Client: The target is the oxalurate catabolism protein HpxZ from Actinoplanes, possibly just one domain of it: MEIDRPDVIAEVGAAFEAYERALVANDVEAILGFFAPRALRYGIADQQAGIEEQAEWRLAQGGLPPGRRLKDTDIQAYGVSTAIVTTLFGYPGSDVLGRQSQTWVRLPEGWRIVHAHVSEPSA

The starting binder is a nanobody: DVQLVESGGGVVQPGGSLRLSCVASGYTVSTNVNGWYRQAPGKEREKVAHIFTDGSTTYADSAKGRFTISRDESKNTVYLQMNSLRPEDTAAYYCRAFLLKELRSYWGQGTLVTVSS

Folding the sequences together gives this model.
């Protein structure tokens, strides 16, 4: 198993950037397209088991606050079909950085998130 | 128009089996998310099982190992096979469709399952 193959890192990086653009735009259909259909997402104060729960949650939320920024984004690739993407994220006016961890796999239709976890340190 | 019609409910003794059917019209079951929910008297509606576009499934803890969700594309029908039924499984069971292009849910009218000796 080759680790951190540059071409795999580049593919996952491009998929992650496209996902982040959809997320910032609150394009719910596009966001859901980056997830495997049954993917589990643990949010800071919520969870969604499958894309229909995620859709309902995102439609109820109204999108992210403006000014989202990422810090220390890292990609680990294991072979040609599995990767972990981690990043810190923050917003203007706060020193608190959230944590986002995602497991990506290469499915026949492309790279997809099969699990996501989001947390914040206690205030 | 999207319609979901459940059937197969009834009265059964503990340990028995029932097979619920949800006949769908107005959408294709294999290209959307389908599930079964239930609501016991005085309780909130709860998820029982889902089947996703890629055929993968998820189950509530109370259903794992006893219930099986499946679909038949030729009949545009979603099933819930319920085995080893218990009195606490007594509820109205509802079929749900979540249509991905609409980002909207549709519900059936429900079918009653009663498990009693």
């Amino acid at each position: 198993m080759e680790i951190d193959r540059p071409d795999v890192i580049a593919e996952v990086g491009a998929a992650f950037e496209a996902y982040e653009r959809a997320l910032v735009a609150n394009d719910v259909e596009a966001i859901l397209g980056f997830f495997a259909p049954r993917a589990l997402r643990y949010g800071i104060a919520d969870q969604q088991a499958g894309i229909e729960e995620q859709a309902e949650w995102r439609l109820a939320q109204g999108g992210l606050p403006p000014g989202r920024r990422l810090k220390d984004t890292d990609i680990q690739a294991y072979g040609v079909s599995t990767a972990i993407v981690t990043t810190l994220f923050g917003y203007p006016g706060s020193d608190v950085l959230g944590r986002q961890s995602q497991t990506w796999v290469r499915l026949p239709e492309g790279w997809r998130i099969v699990h996501a976890h989001v947390s914040e340190p206690s205030a | 128009d999207v319609q979901l019609v459940e059937s197969g409910g009834g009265v059964v003794q503990p340990g028995g089996s029932l097979r619920l059917s949800c006949v769908a019209s107005g959408y294709t079951v294999s290209t959307n998310v389908n599930g079964w929910y239930r609501q016991a008297p005085g309780k909130e509606r709860e998820k029982v099982a889902h089947i996703f576009t890629d055929g993968s499934t998820t189950y509530a803890d109370s259903a794992k190992g006893r219930f099986t969700i499946s679909r038949d594309e030729s009949k545009n029908t979603v099933y819930l096979q319920m085995n080893s039924l218990r009195p606490e499984d007594t509820a109205a069971y509802y079929c749900r469709a979540f249509l991905l292009k609409e980002l909207r849910s549709y519900w059936g009218q429900g079918t009653l399952v009663t498990v009693s000796s």

Where do they meet?

Consultant: The site includes the target's helical residues V28, E29, L32, G33, I51, E52, E53, A55, E56 and L59, its strand residue A49, and its loop residues P37, R38 and G50. Numbering is sequential along each chain, without an antibody scheme. All structures and binding effects here are computed predictions, not measurements.

Client: In the binder's CDR2, F52 rests against target P37, R38 and G50, and S56 against R38. Does F52T with S56A improve recognition of the target?

Consultant: No, predicted recognition worsens sharply, and no reliable pose emerges. Threonine probably cannot cover the loop surface as the ring does, though S56A may contribute.

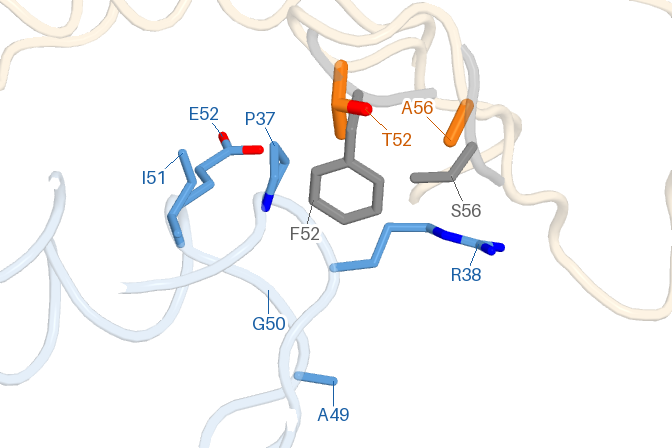
F52T and S56A near target P37, R38 and G50, with old side chains gray, new ones orange and target residues blue. These views use one predicted model apiece and draw its polar contacts as dashes; only those that persist from model to model count as bonds in the text.

Client: The binder's V33, in CDR1, contacts target I51 and E52, while its T53, in CDR2, grazes P37. Does the V33T, T53S variant hold on as well as before?

Consultant: Yes, and even better in the prediction, so it becomes the working design. Both new residues touch the target only lightly. In CDR3, F98 gains target I51, L100 trades I51 for L32, and L103 gains E29, while CDR2's T58 leaves R38. The benefit may come from CDR3 settling differently.

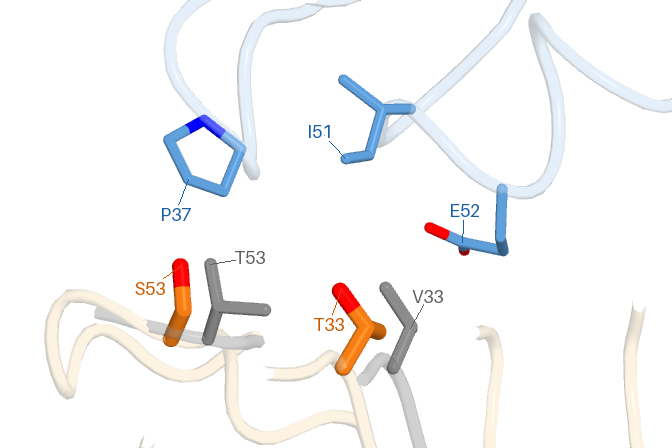
V33T and T53S with target P37, I51 and E52.

Client: Binder T33 now brushes target I51 and E52, and CDR3's K101 forms a salt bridge with E29. Does T33R with K101Y reduce affinity?

Consultant: Yes, predicted affinity falls steeply, with no convincing pose. Tyrosine cannot replace the charge pair, and arginine may be too long for position 33, despite the nearby glutamates.

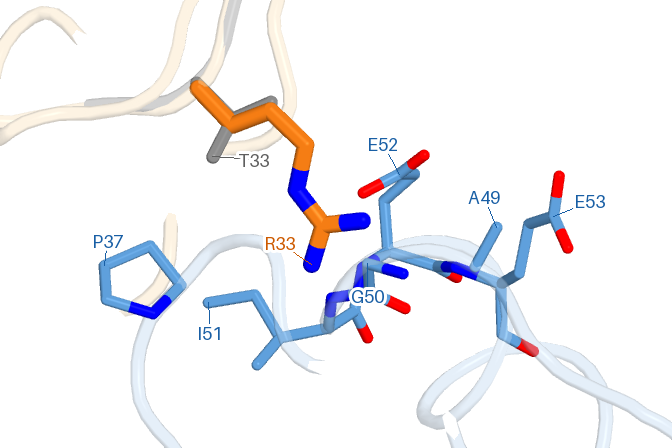
T33R laid onto the earlier design's pose, near target I51, E52 and E53.

Client: Binder F52 covers target P37, R38 and G50, and CDR3's R96 lies against E52 and pairs with E56. What happens to binding with F52I and R96Y?

Consultant: It likely goes far down, and the binder cannot be placed confidently. Isoleucine is hydrophobic but lacks a flat face, and tyrosine offers E56 no positive charge. Either could be responsible.

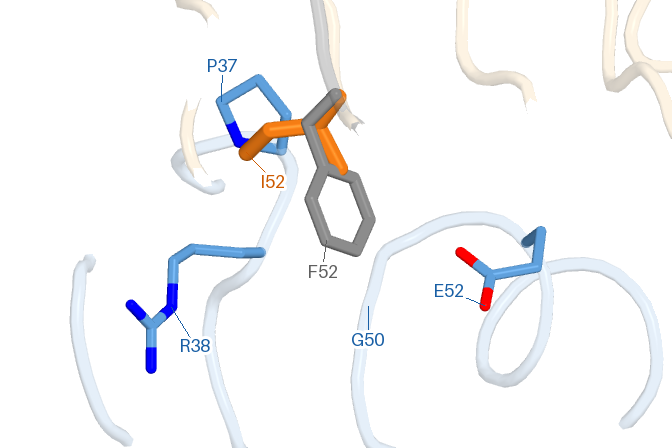
F52I laid onto the earlier design's pose, beside target P37, R38, G50 and E52.

Client: The binder's D54, in CDR2, contacts target P37, and its R96 bridges to E56. Does D54Y with R96Q improve recognition?

Consultant: No, predicted recognition worsens, and the binder sits differently. Y54 lands on target E56, while Q96 merely grazes L59. Losing the salt bridge may free the binder to shift, or the new ring may favor another position.

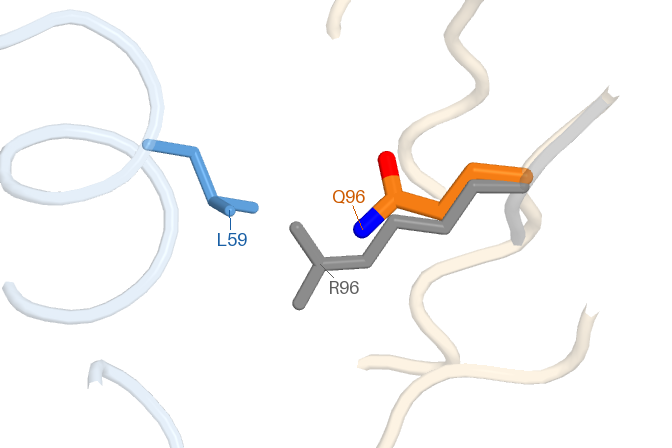
R96Q near target L59, with the old binder laid onto the new pose.

Client: Binder S53 and T57, in CDR2, skim target P37 and R38 respectively, and L100 contacts E29 and L32. Does the S53A, T57S, L100F variant hold on as well?

Consultant: No, it is predicted to hold on far less well. A53 and S57 keep those light touches, and F100 adds target G33 and I51. However, the binder's framework residue K47 loses a salt bridge to E52, and S56 leaves R38. The bulky ring may gain its contacts by displacing the rest of the binder.

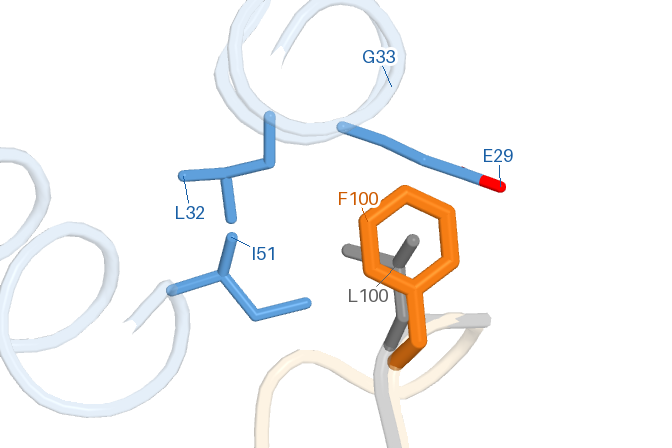
L100F among target E29, L32, G33 and I51.

Client: Starting again from F52 on target P37, R38 and G50, T57 skimming R38, and L100 on E29 and L32, do F52Y, T57I and L100I reduce affinity?

Consultant: No, predicted affinity increases, and all three enter the working design. Y52 keeps the loop contacts and also packs against and hydrogen-bonds to target E52. I57 still skims R38, I100 keeps L32, and T58 regains R38. The added hydroxyl is an appealing explanation, since it supplies a donor for the glutamate, but the mutations arrive together.

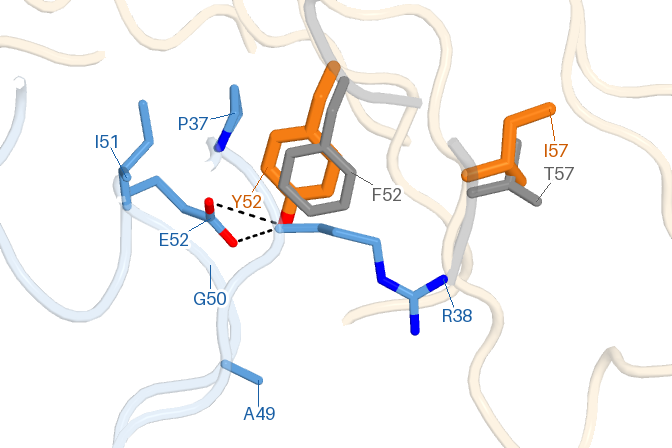
F52Y and T57I beside target P37, R38, G50 and E52.

Client: Binder S56 sits against target R38, and L103 against V28, E29 and L59. What happens to binding with S56W and L103N?

Consultant: It likely drops a long way, and the pose becomes uncertain. Asparagine is a poor partner for the nonpolar V28 and L59, and tryptophan may crowd R38.

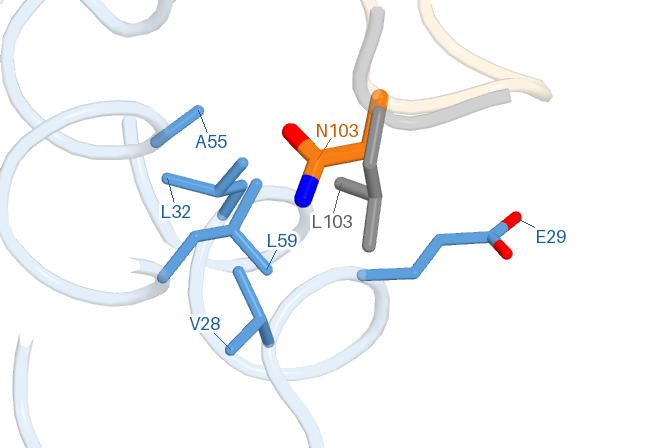
L103N laid onto the earlier design's pose, near target V28, E29 and L59.

Client: Binder R96 contacts target E52 and bridges to E56, while L103 contacts V28, E29 and L59. Does R96K with L103M improve recognition?

Consultant: No, predicted recognition worsens. K96 keeps the salt bridge, M103 adds target L32 and A55, and binder S105 gains a hydrogen bond to E56. Yet both K96 and Y52 lose contact with target E52, including the tyrosine's hydrogen bond. That suggests charge alone is not enough at 96, although methionine could also cause the shift.

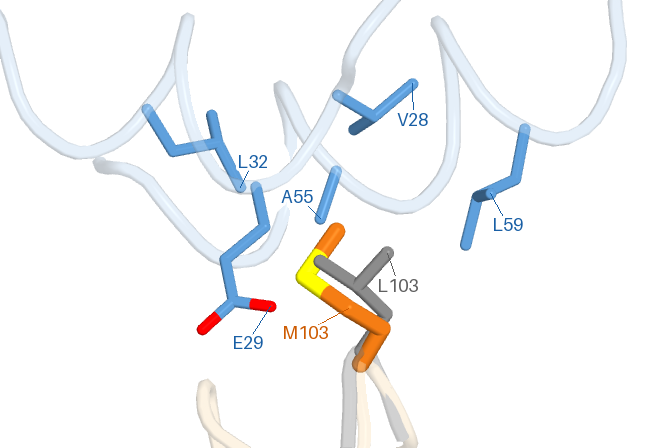
L103M with target V28, E29, L32, A55 and L59.

Client: Binder Y52 covers the target loop and hydrogen-bonds to E52, and T58 rests on R38. Does the Y52F, T58D variant hold on as well?

Consultant: No, its predicted hold is much weaker. F52 keeps P37, R38 and G50 but loses E52, and D58 hardly reaches R38. Binder K47 also loses its salt bridges to E52 and E53 and its hydrogen bond to the A49 backbone. The missing hydroxyl may matter, and aspartate might draw K47 away.

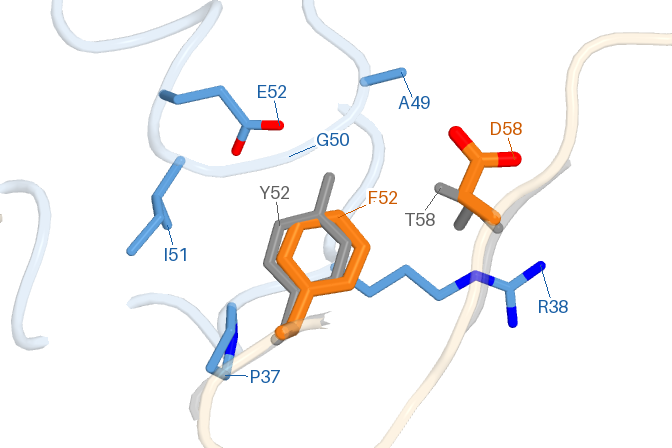
Y52F and T58D near target P37, R38, A49 and E52.

Client: The binder's H50, in CDR2, packs against and hydrogen-bonds to target E52, and its I100 contacts L32. Does H50R with I100H reduce affinity?

Consultant: Yes, predicted affinity decreases greatly. R50 bridges to target E52 and E53 and bonds to the A49 backbone, but K47 loses those same interactions. H100 contacts I51 instead of L32. Arginine seems merely to take over the lysine's partners, while a hydrophobic contact is given up.

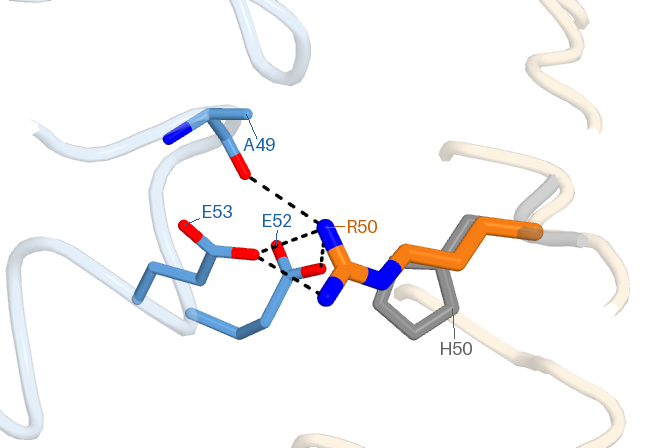
H50R with target A49, E52 and E53.

Client: Binder S53 grazes target P37, D54 rests on it, and K101 pairs with E29. What happens to binding with S53D, D54W and K101E?

Consultant: It likely falls a great deal, leaving no trustworthy pose. Glutamate at 101 would repel E29, and the CDR2 mutations may fit poorly around P37. Their effects cannot be separated.

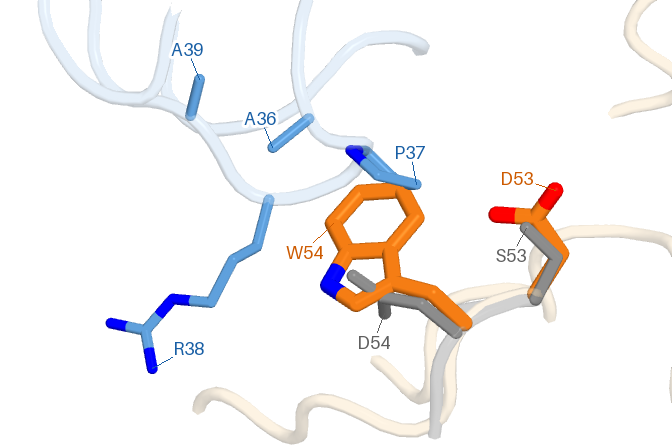
D54W and S53D laid onto the earlier design's pose, near target P37 and R38.

Client: With binder H50 bonded to target E52 and T58 resting on R38, does H50N with T58D improve recognition?

Consultant: No; predicted recognition is about the same, and the working design stays. N50 keeps the hydrogen bond with less packing, and D58 only brushes R38 and A49. Aspartate is tolerable here, which points toward Y52F in the earlier loss, unless N50 is compensating.

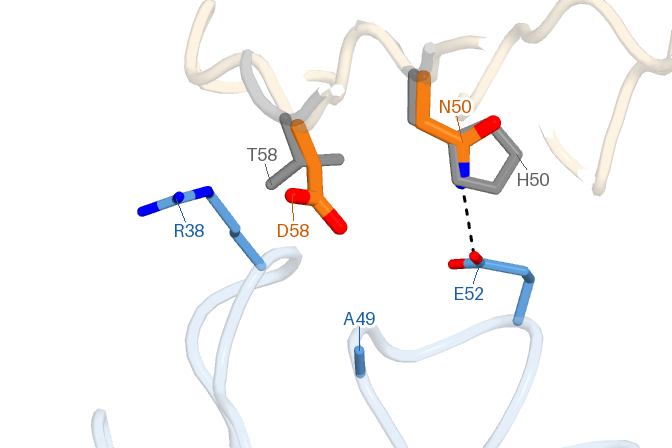
T58D and H50N with target R38, A49 and E52.

Client: Binder Y52 spans target P37, R38, G50 and E52, and S56 contacts R38. Does the Y52D, S56N variant hold on as well?

Consultant: No, the predicted hold is far poorer, and no pose is dependable. Aspartate removes the ring and puts negative charge near target E52, a plausible cause, though S56N may add to it.

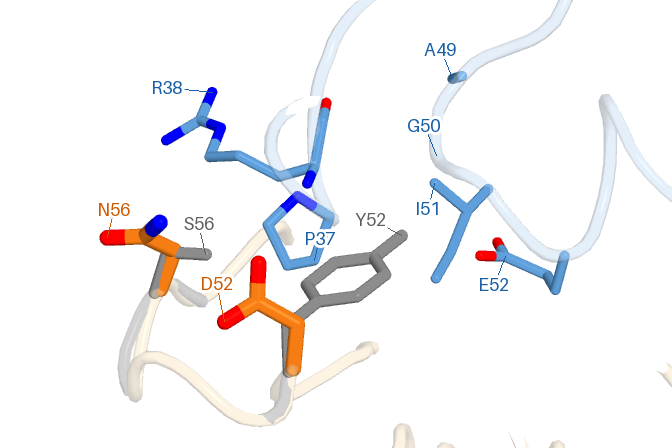
Y52D and S56N laid onto the earlier design's pose, near target P37, R38, G50 and E52.

Client: Binder H50 still bonds to target E52, and T58 contacts R38. Does H50N with T58Y reduce affinity?

Consultant: No, predicted affinity rises, making this the working design. N50 keeps the hydrogen bond, Y58 lightly touches R38, and K47 gains packing against target E53. This differs from the H50N, T58D variant only at 58, so tyrosine is favored over aspartate there. Its slight contact does not explain why.

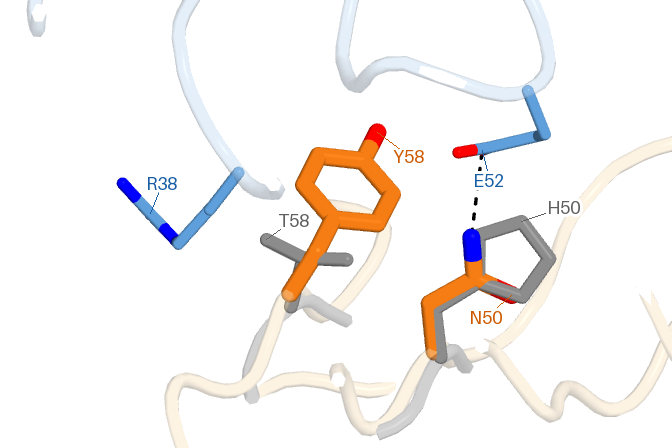
H50N and T58Y with target R38 and E52.

Client: Binder T33 brushes target I51 and E52, Y52 covers the loop and bonds to E52, and S56 contacts R38. What happens to binding with T33Q, Y52H and S56G?

Consultant: It likely declines sharply, without a credible pose. Histidine may be too short to span the loop and E52, glutamine may crowd position 33, and glycine removes the side chain that meets R38.

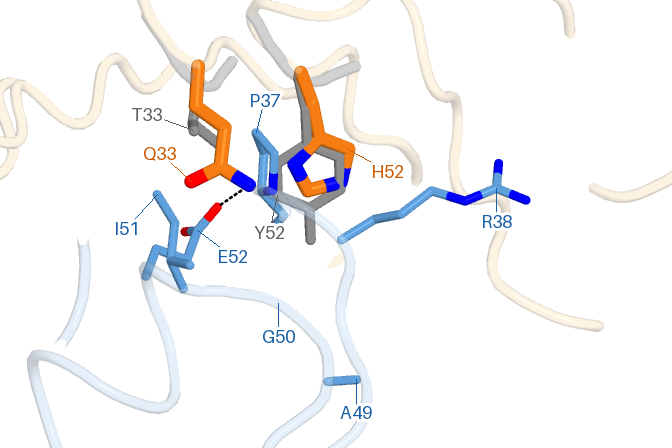
Y52H and T33Q laid onto the earlier design's pose, near target P37, G50, I51 and E52.

Client: Which design comes out best?

Consultant: The one carrying V33T, H50N, F52Y, T53S, T57I, T58Y and L100I. It has a confidently modelled interface and is predicted to bind far better than the start: DVQLVESGGGVVQPGGSLRLSCVASGYTVSTNTNGWYRQAPGKEREKVANIYSDGSIYYADSAKGRFTISRDESKNTVYLQMNSLRPEDTAAYYCRAFLIKELRSYWGQGTLVTVSS

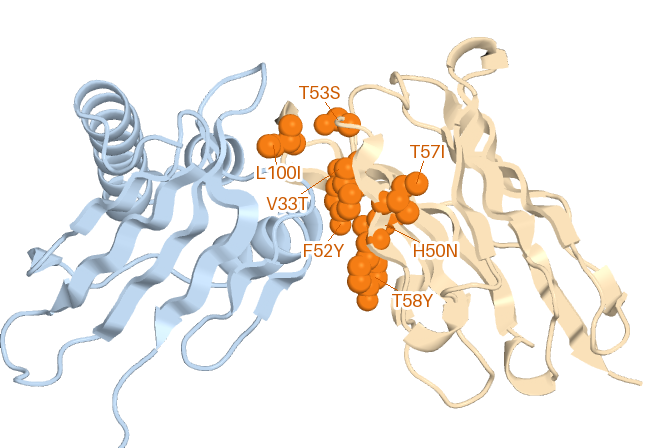
The whole final complex, with the target pale blue, the binder pale orange and side chains that differ from the start as orange spheres.

Client: So what does this target want from a binder?

Consultant: The predictions favor surrounding target E52 with partners: lysine at binder position 47, a compact hydrogen-bond donor such as asparagine at 50, tyrosine at 52 and arginine at 96. K47 also engages target E53 and A49, R96 pairs with E56, and K101 with E29.

On the target loop, they favor the Y52 ring across P37, R38 and G50, with D54 on P37 and a small S56, the I57 backbone and Y58 beside R38. On the helices, they favor hydrophobic side chains: F98 on I51 and A55, isoleucine at 100 on L32, and L103 on V28 and L59.

They argue against replacing the six-membered ring at 52, changing R96, removing the charge at 101, long side chains at 33, arginine at 50, rings at 100 and asparagine at 103. These warnings are inferences, because every variant combines mutations. Extra contacts at one position are no assurance of better predicted binding when established ones, especially around target E52, are lost.